Q: The target is a carrier domain-containing protein from Actinomycetes: MNTTKDRLRRVLVDSLRLPRRPESIPDSGLREELGIDSVMGLEFLIWVENEFGIQIQDEDLNVELVDSLDKLAEYVDSRTAAAAG

The starting antibody Fv, numbered sequentially along each chain, is: VH: QVQLVQSGAEVKKPGASVKVSCKGSGYTDDDYTDHWVRQAPGQRLEWIGEIFAHNGFAKYNQKFKGRVTLTVDISASTAYMELSSLRSEDTAVYYCAREFFDDDEWNTIWGQGTLVTVSS VL: DVVMTQSPLSLPVTPGEPASISCRSSQSSVEGEGFTWLNWYLQKPGQSPQLLIYGVSNRASGVPDRFSGSGSGTDFTLKISRVEAEDVGVYYCMQLNRYSVTFGQGTKVEIK

Modelled complex:
Amino acid sequence: MNTTKDRLRRVLVDSLRLPRRPESIPDSGLREELGIDSVMGLEFLIWVENEFGIQIQDEDLNVELVDSLDKLAEYVDSRTAAAAG
Amino acid sequence: QVQLVQSGAEVKKPGASVKVSCKGSGYTDDDYTDHWVRQAPGQRLEWIGEIFAHNGFAKYNQKFKGRVTLTVDISASTAYMELSSLRSEDTAVYYCAREFFDDDEWNTIWGQGTLVTVSS
Amino acid sequence: DVVMTQSPLSLPVTPGEPASISCRSSQSSVEGEGFTWLNWYLQKPGQSPQLLIYGVSNRASGVPDRFSGSGSGTDFTLKISRVEAEDVGVYYCMQLNRYSVTFGQGTKVEIK
Repeated sequence: MNTTKDRLRRVLVDSLRLPRRPESIPDSGLREELGIDSVMGLEFLIWVENEFGIQIQDEDLNVELVDSLDKLAEYVDSRTAAAAG
Repeated sequence: QVQLVQSGAEVKKPGASVKVSCKGSGYTDDDYTDHWVRQAPGQRLEWIGEIFAHNGFAKYNQKFKGRVTLTVDISASTAYMELSSLRSEDTAVYYCAREFFDDDEWNTIWGQGTLVTVSS
Repeated sequence: DVVMTQSPLSLPVTPGEPASISCRSSQSSVEGEGFTWLNWYLQKPGQSPQLLIYGVSNRASGVPDRFSGSGSGTDFTLKISRVEAEDVGVYYCMQLNRYSVTFGQGTKVEIK
């Protein structure tokens, strides 16, 4: 139950002060569902960097990265594996 | 049943530091957030900051950034607030408040408060 | 900075009567930011604050049905449909935004 997506949901709730359980966060459509603007999205991604000990590259920083937990988890997993390797 | 117990009252001189502890009981996990709030005499409640237990990351009220440090010892279920460069206007009751989900409901419990008096 | 203003600051009540406390924010709650996070707390005499209402209208666990919260934008209200003697104390509204948490001045509710 501590998948990358589970951890991302917890980080999202914490970083944006959402009064809802992490489990209630959908896999996609996050920006519209949660009212996330670009400033909120960047704040969330900074928290993701801290949570996973990674650096999100400037060329990968876009609001669409925040919109899908599947895509963000794949990105995080790829960056975590590269750092270890 | 979750309870928060804070350290005892303190008397400090201007320029000193104070560290207040907030120990929880009834927990075995790290999925909570501890807020720190103070109330000076005759004043409203004032948020100092918060710390997330699972990763130790903190957010601070900008008024206090640079003077306050929040930390957590997860194994002891204890949060700490350290406030430096004390001034007389820092005289207040300092509270910790823990936010968590209990059985699908969001809840907040508060410690009993710690009086910090700053006097010359 | 968001300023929260409560009205009234003192509210003498008769048991069994309704009571209403208003809270106004200096900045509009913007729907495009996705949240209107307003909580209400009660600090009974000699006690620390306790949560009554979170997210404008959700009662916290164990809070009686006589308490209800409502509002939107800049204007929020806590209602007590029938005040009981145990409801005395100071009521605070609190707003959360992404960056900070701010409280109102408090409303002291006491029996006439």

A: Everything said here about structures and binding comes from computational prediction, not measurement.

Q: How do heavy F57→K, light F35→Y and light T36→I affect the starting binder?

A: The variant probably underperforms it. Heavy F57 originally lies against target W47 and N50, light F35 against target L18, and light T36 has no stable contact. Losing aromatic packing may matter, but the variant cannot be placed reliably.

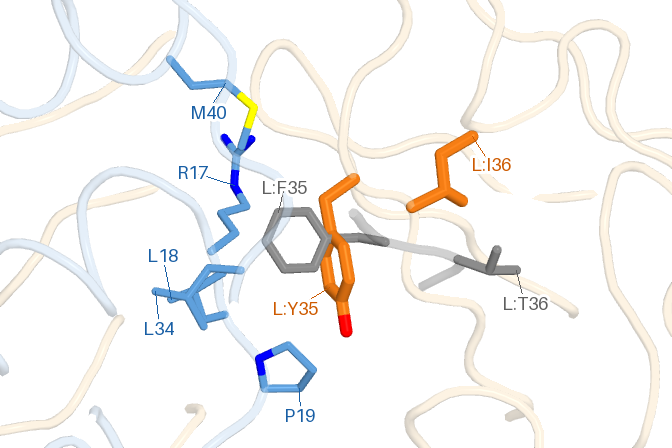
Light F35→Y and T36→I on the earlier pose near target L18 and P19, with old side chains gray, new ones orange and target residues blue. The close-ups each come from a single predicted structure, whose polar contacts are dashed; the text counts only contacts that most of the models share.

Q: Would heavy K59→E help or hurt?

A: Hurt, by prediction. Heavy K59 forms a salt bridge with target E43, hydrogen-bonds to the target S15 backbone and rests on target W47, though near positive target R17. Glutamate might be repelled by E43, but no dependable pose confirms that.

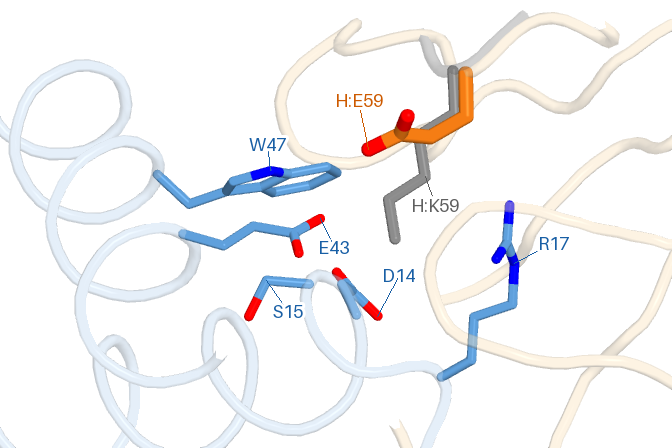
Heavy K59→E on the earlier pose, near target S15, R17, E43 and W47.

Q: What is the effect of heavy D31→E, light E33→T and light Y99→K?

A: Positive, as modelled, so this becomes the parent sequence. The longer heavy E31 turns a glancing contact with target R10 into a salt bridge, despite nearby target E23. Light 33 stays marginal, and light 99 loses its faint contacts. The bridge may explain the gain, but no mutation is isolated.

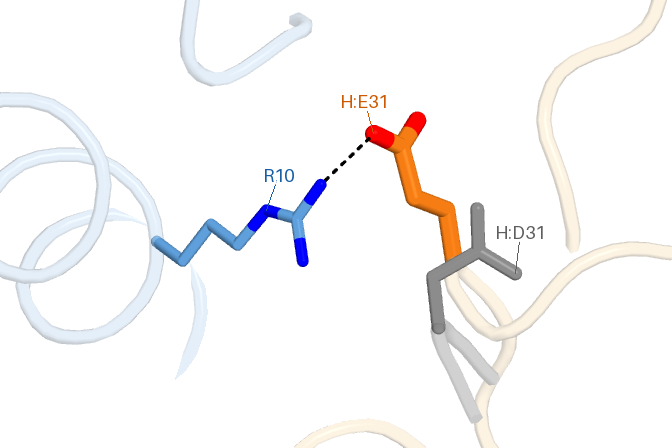
Heavy D31→E beside target R10.

Q: How do light G32→A and K99→Y compare with that parent sequence?

A: They probably outperform it, and both carry forward. Light A32 grazes target L18, L34 and M40, where glycine only brushed target G35. Unlike lysine, the restored light Y99 hydrogen-bonds to and packs against target E43. Light T33 also settles onto target L34, while light R98 loses its packing against E43. Either mutation could be responsible.

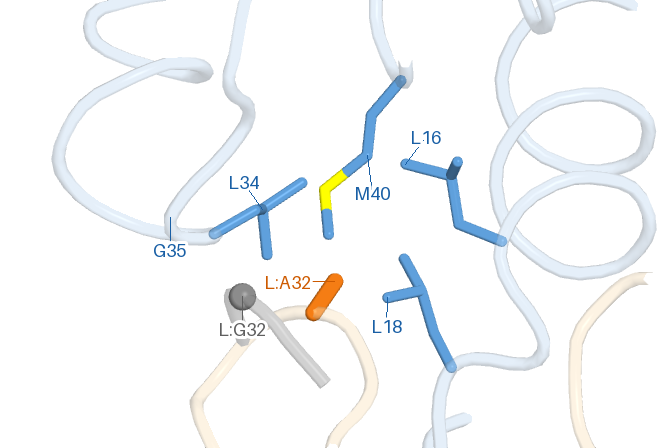
Light G32→A near target L18, L34 and M40.

Q: Would heavy F52→Y with D103→G help or hurt?

A: Hurt greatly, the prediction says. Heavy Y52 keeps phenylalanine's packing against target D14 and W47 and adds a hydrogen bond to the D14 backbone. Heavy G103 makes a backbone hydrogen bond to target R21, which aspartate only skimmed. These contacts do not explain the loss.

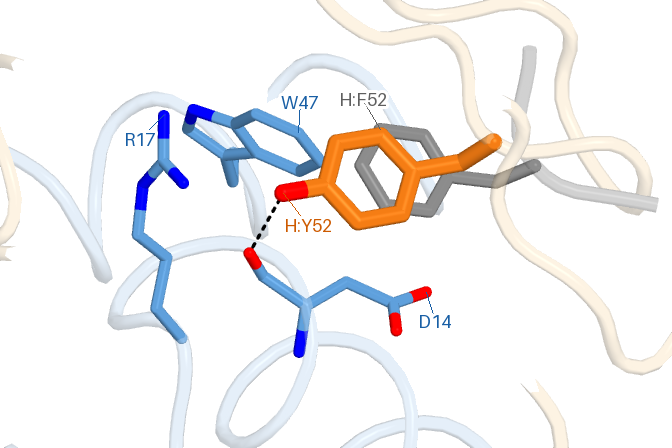
Heavy F52→Y near target D14, R17 and W47.

Q: What is the effect of heavy F57→H, K59→S and F101→V?

A: Negative, as computed. Heavy 57 and 59 both let go of target W47. Heavy V101 still lies along target P19, R20 and R21 but loses the backbone hydrogen bond to R21. The pose shifts, and heavy N55 loses its bond to target E51. Uncovering W47 plausibly contributes.

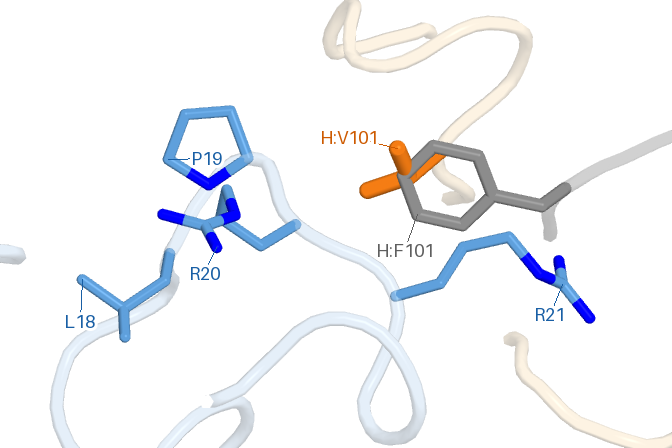
Heavy F101→V against target P19, R20 and R21.

Q: How does heavy N55→P fare against the parent sequence?

A: It probably underperforms by a wide margin. The hydrogen bond to target E51 gives way to simple packing, and neighboring heavy H54 loses its bond to target D14. Proline cannot donate a hydrogen bond, and its rigidity may distort the loop.

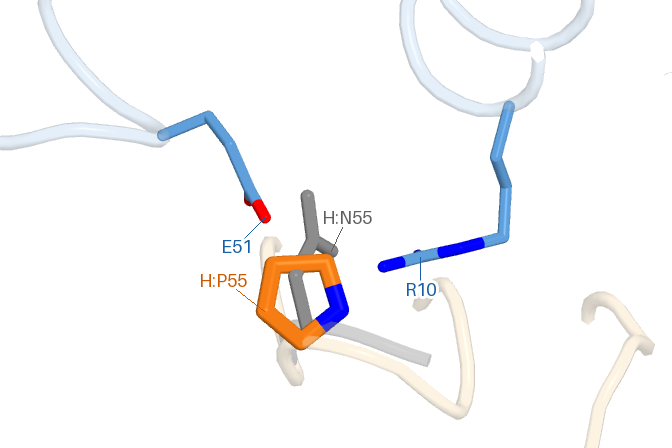
Heavy N55→P near target R10 and E51.

Q: Does heavy F52→L help or hurt?

A: It is predicted to hurt. Leucine still meets target D14 and W47, and heavy H54 even gains a hydrogen bond to target R10. The cause is not evident, though a flat ring may fit against tryptophan better.

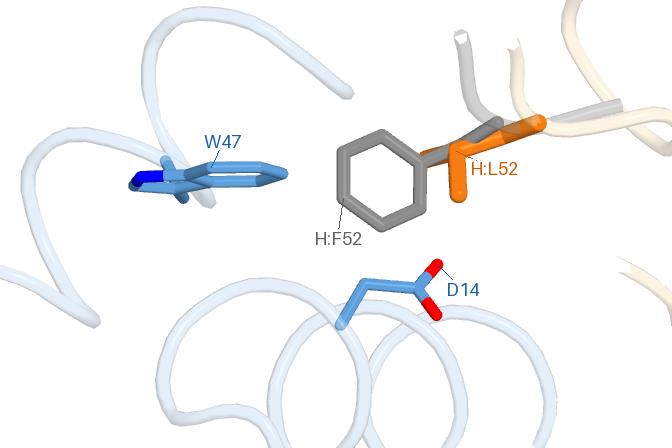
Heavy F52→L beside target D14 and W47.

Q: What do heavy E31→K and K59→F do to binding?

A: The predicted effect is negative, strongly so. In the current parent sequence, heavy E31 pairs with target R21, and heavy K59 rests on target W47. Lysine at 31 could repel that arginine, but without a trustworthy pose the blame cannot be assigned.

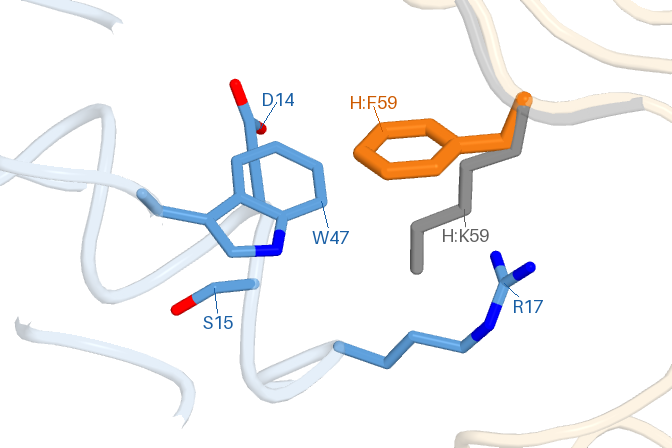
Heavy K59→F on the earlier pose, near target R17 and W47.

Q: How does light R98→G compare with the parent sequence?

A: It probably falls far short. Light R98 packs against target L16 and forms a salt bridge with target E43. Glycine can do neither, and only grazes target E33 in a different pose. The arginine seems to help orient the binder.

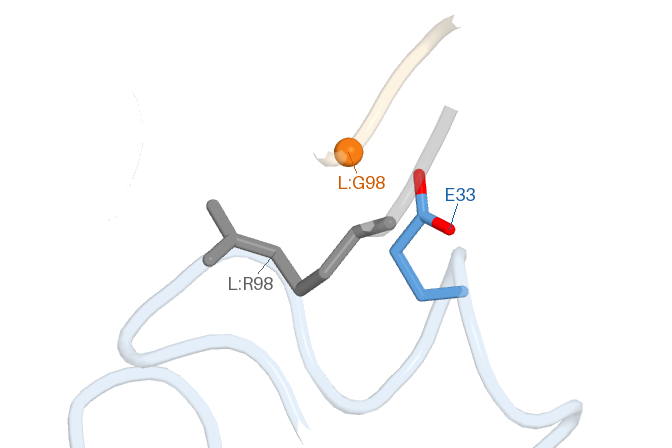
Light R98→G near target E33, with the old binder laid onto the new pose.

Q: Would heavy D30→S with N55→D help or hurt?

A: Hurt badly, by prediction. Heavy D30 normally pairs with target R10, and heavy N55 hydrogen-bonds to target E51. The variant has no reliable placement, but removing one favorable charge and setting another against glutamate could both be costly.

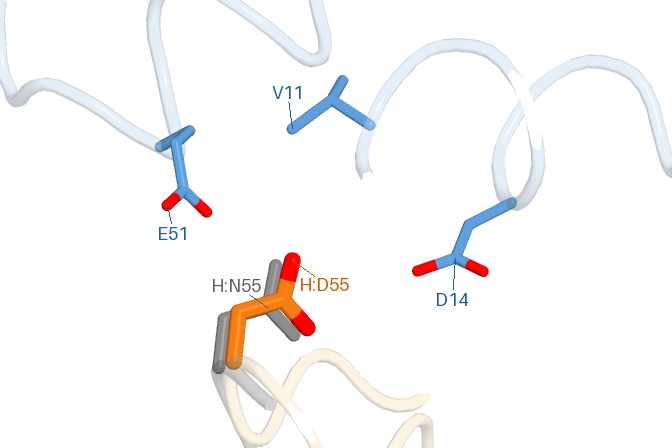
Heavy N55→D on the earlier pose, near target D14 and E51.

Q: What is the effect of heavy D30→Y, heavy F101→M and light T33→M?

A: Sharply negative, as modelled. Heavy 30 loses its salt bridge to target R10. Heavy M101 touches only target R21, where phenylalanine spanned P19 through R21. Light 33 gives up its packing and backbone hydrogen bond with target L34. Light W37 and Y99 lose hydrogen bonds too, so the damage may be shared.

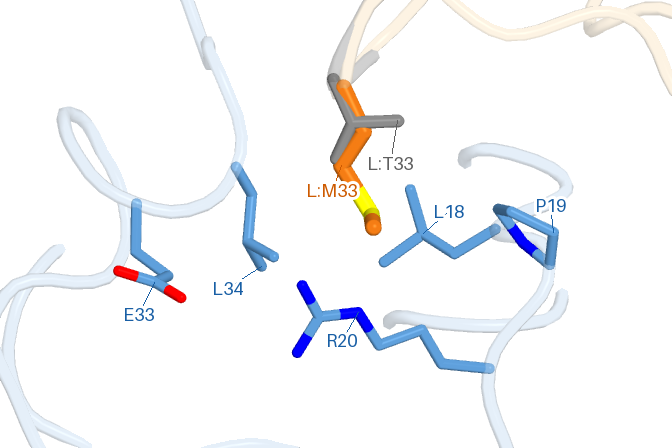
Light T33→M near target P19, R20 and L34.

Q: How does heavy F52→Y fare alone?

A: It probably underperforms the parent sequence. Both rings pack against target D14 and W47, so the contacts offer no clear reason, though the hydroxyl may be awkward to accommodate. The larger drop in the paired trial suggests that heavy D103→G added a cost there.

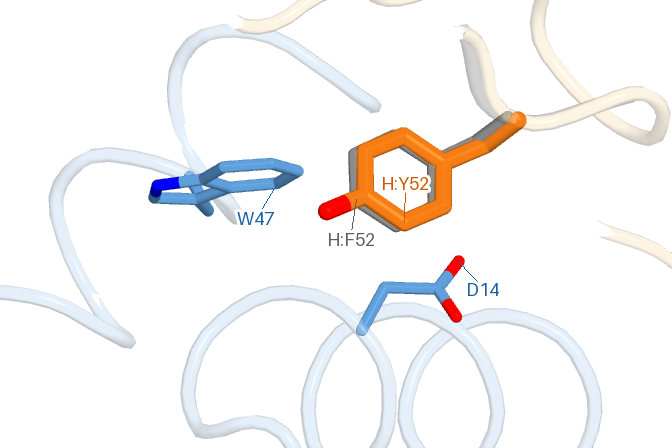
Heavy F52→Y beside target D14 and W47.

Q: Would heavy E31→R, heavy F52→I and light T33→L help or hurt?

A: They are expected to hurt severely. They replace an acid paired with target R21, a ring against target D14 and W47, and a threonine on target L34. Charge repulsion and poorer packing are plausible, but the new pose is too uncertain to tell.

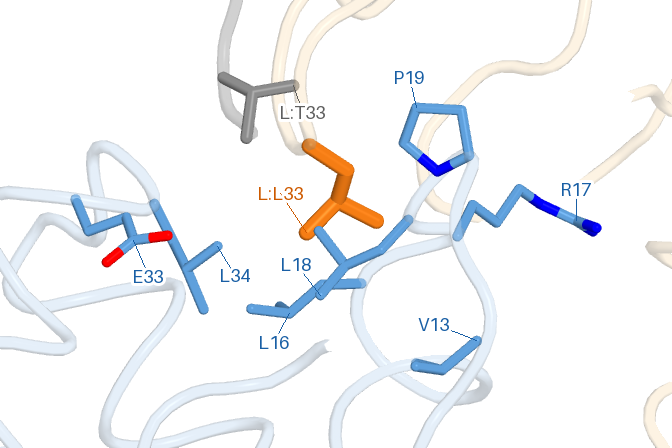
Light T33→L on the earlier pose, near target L18, P19 and L34.

Q: What is the effect of heavy E31→D?

A: Positive, by prediction, and this return to the starting residue enters the parent sequence. Aspartate loses the salt bridge to target R21 and stays near negative target E23, so the contacts leave the gain unexplained. It also cautions against crediting heavy E31 for the earlier improvement.

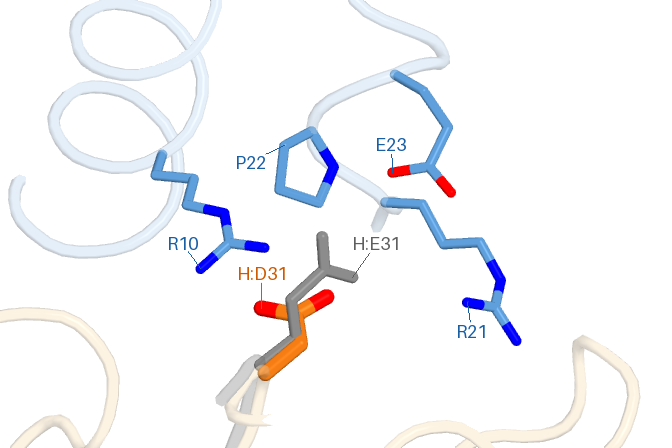
Heavy E31→D near target R10, R21 and E23.

Q: How do heavy D30→E and E50→D compare with this parent sequence?

A: They probably do far worse. Heavy E30 loses the salt bridge to target R10, although heavy D31 picks it up. Heavy D50 keeps the bridge to target R17. Since the charges are unchanged, side-chain length likely matters at one or both positions.

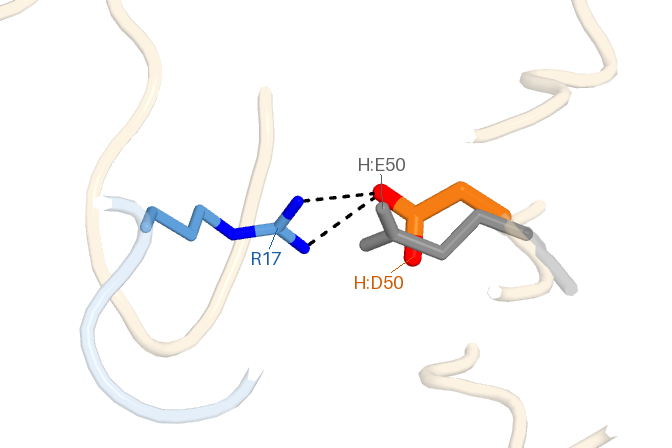
Heavy E50→D beside target R17.

Q: Would light E31→G with T33→E help or hurt?

A: Help, as computed, and both are kept. Light T33 only skims the target in this parent sequence, whereas light E33 packs against target P19 and L34, bonds backbone to backbone with L34 and forms a salt bridge with target R20. Light G31 brushes target M40, where glutamate had no stable contact. Glycine may let the loop settle, but the two effects are not separated.

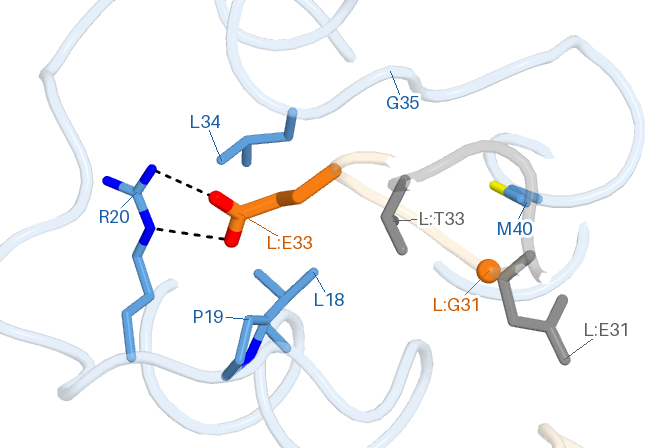
Light E31→G and T33→E near target P19, R20, L34 and M40.

Q: Which design ranks highest overall?

A: That last variant, which is predicted to be far better than the start. After the reversions, it differs only by light E31→G and G32→A: VH: QVQLVQSGAEVKKPGASVKVSCKGSGYTDDDYTDHWVRQAPGQRLEWIGEIFAHNGFAKYNQKFKGRVTLTVDISASTAYMELSSLRSEDTAVYYCAREFFDDDEWNTIWGQGTLVTVSS VL: DVVMTQSPLSLPVTPGEPASISCRSSQSSVGAEGFTWLNWYLQKPGQSPQLLIYGVSNRASGVPDRFSGSGSGTDFTLKISRVEAEDVGVYYCMQLNRYSVTFGQGTKVEIK

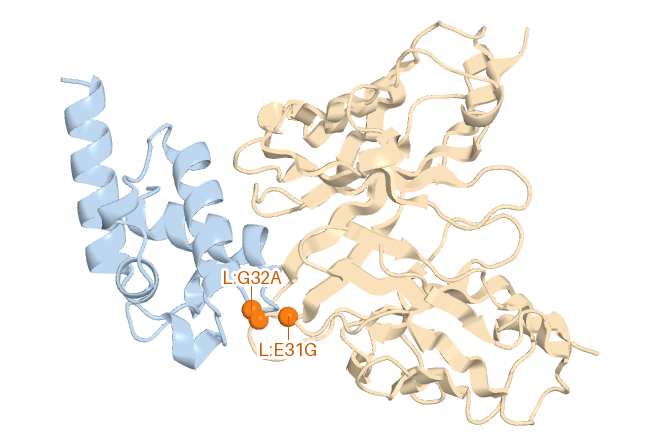
The final complex, with the target pale blue, the binder pale orange and side chains that differ from the start as orange spheres.

Q: What does this target want from a binder?

A: The predictions favor acids facing its arginines: heavy D30 at target R10, heavy E50 at R17, light E33 at R20 and heavy D104 at R21. They favor heavy F52, F57 and K59 around target W47, and the aromatic heavy F101, light F35 and light W37 around target P19. Heavy H54 and N55 supply hydrogen bonds to target D14 and E51, while light R98 and Y99 hold target E43. Small residues appear to suit light 31 and 32, and aspartate suits heavy 31.

They argue against leucine or tyrosine at heavy 52, proline at heavy 55, glutamate at heavy 59 and glycine at light 98. Replacing heavy D30 or F101, or making heavy 31 positive, also looks unfavorable, though that evidence comes only from combined mutations.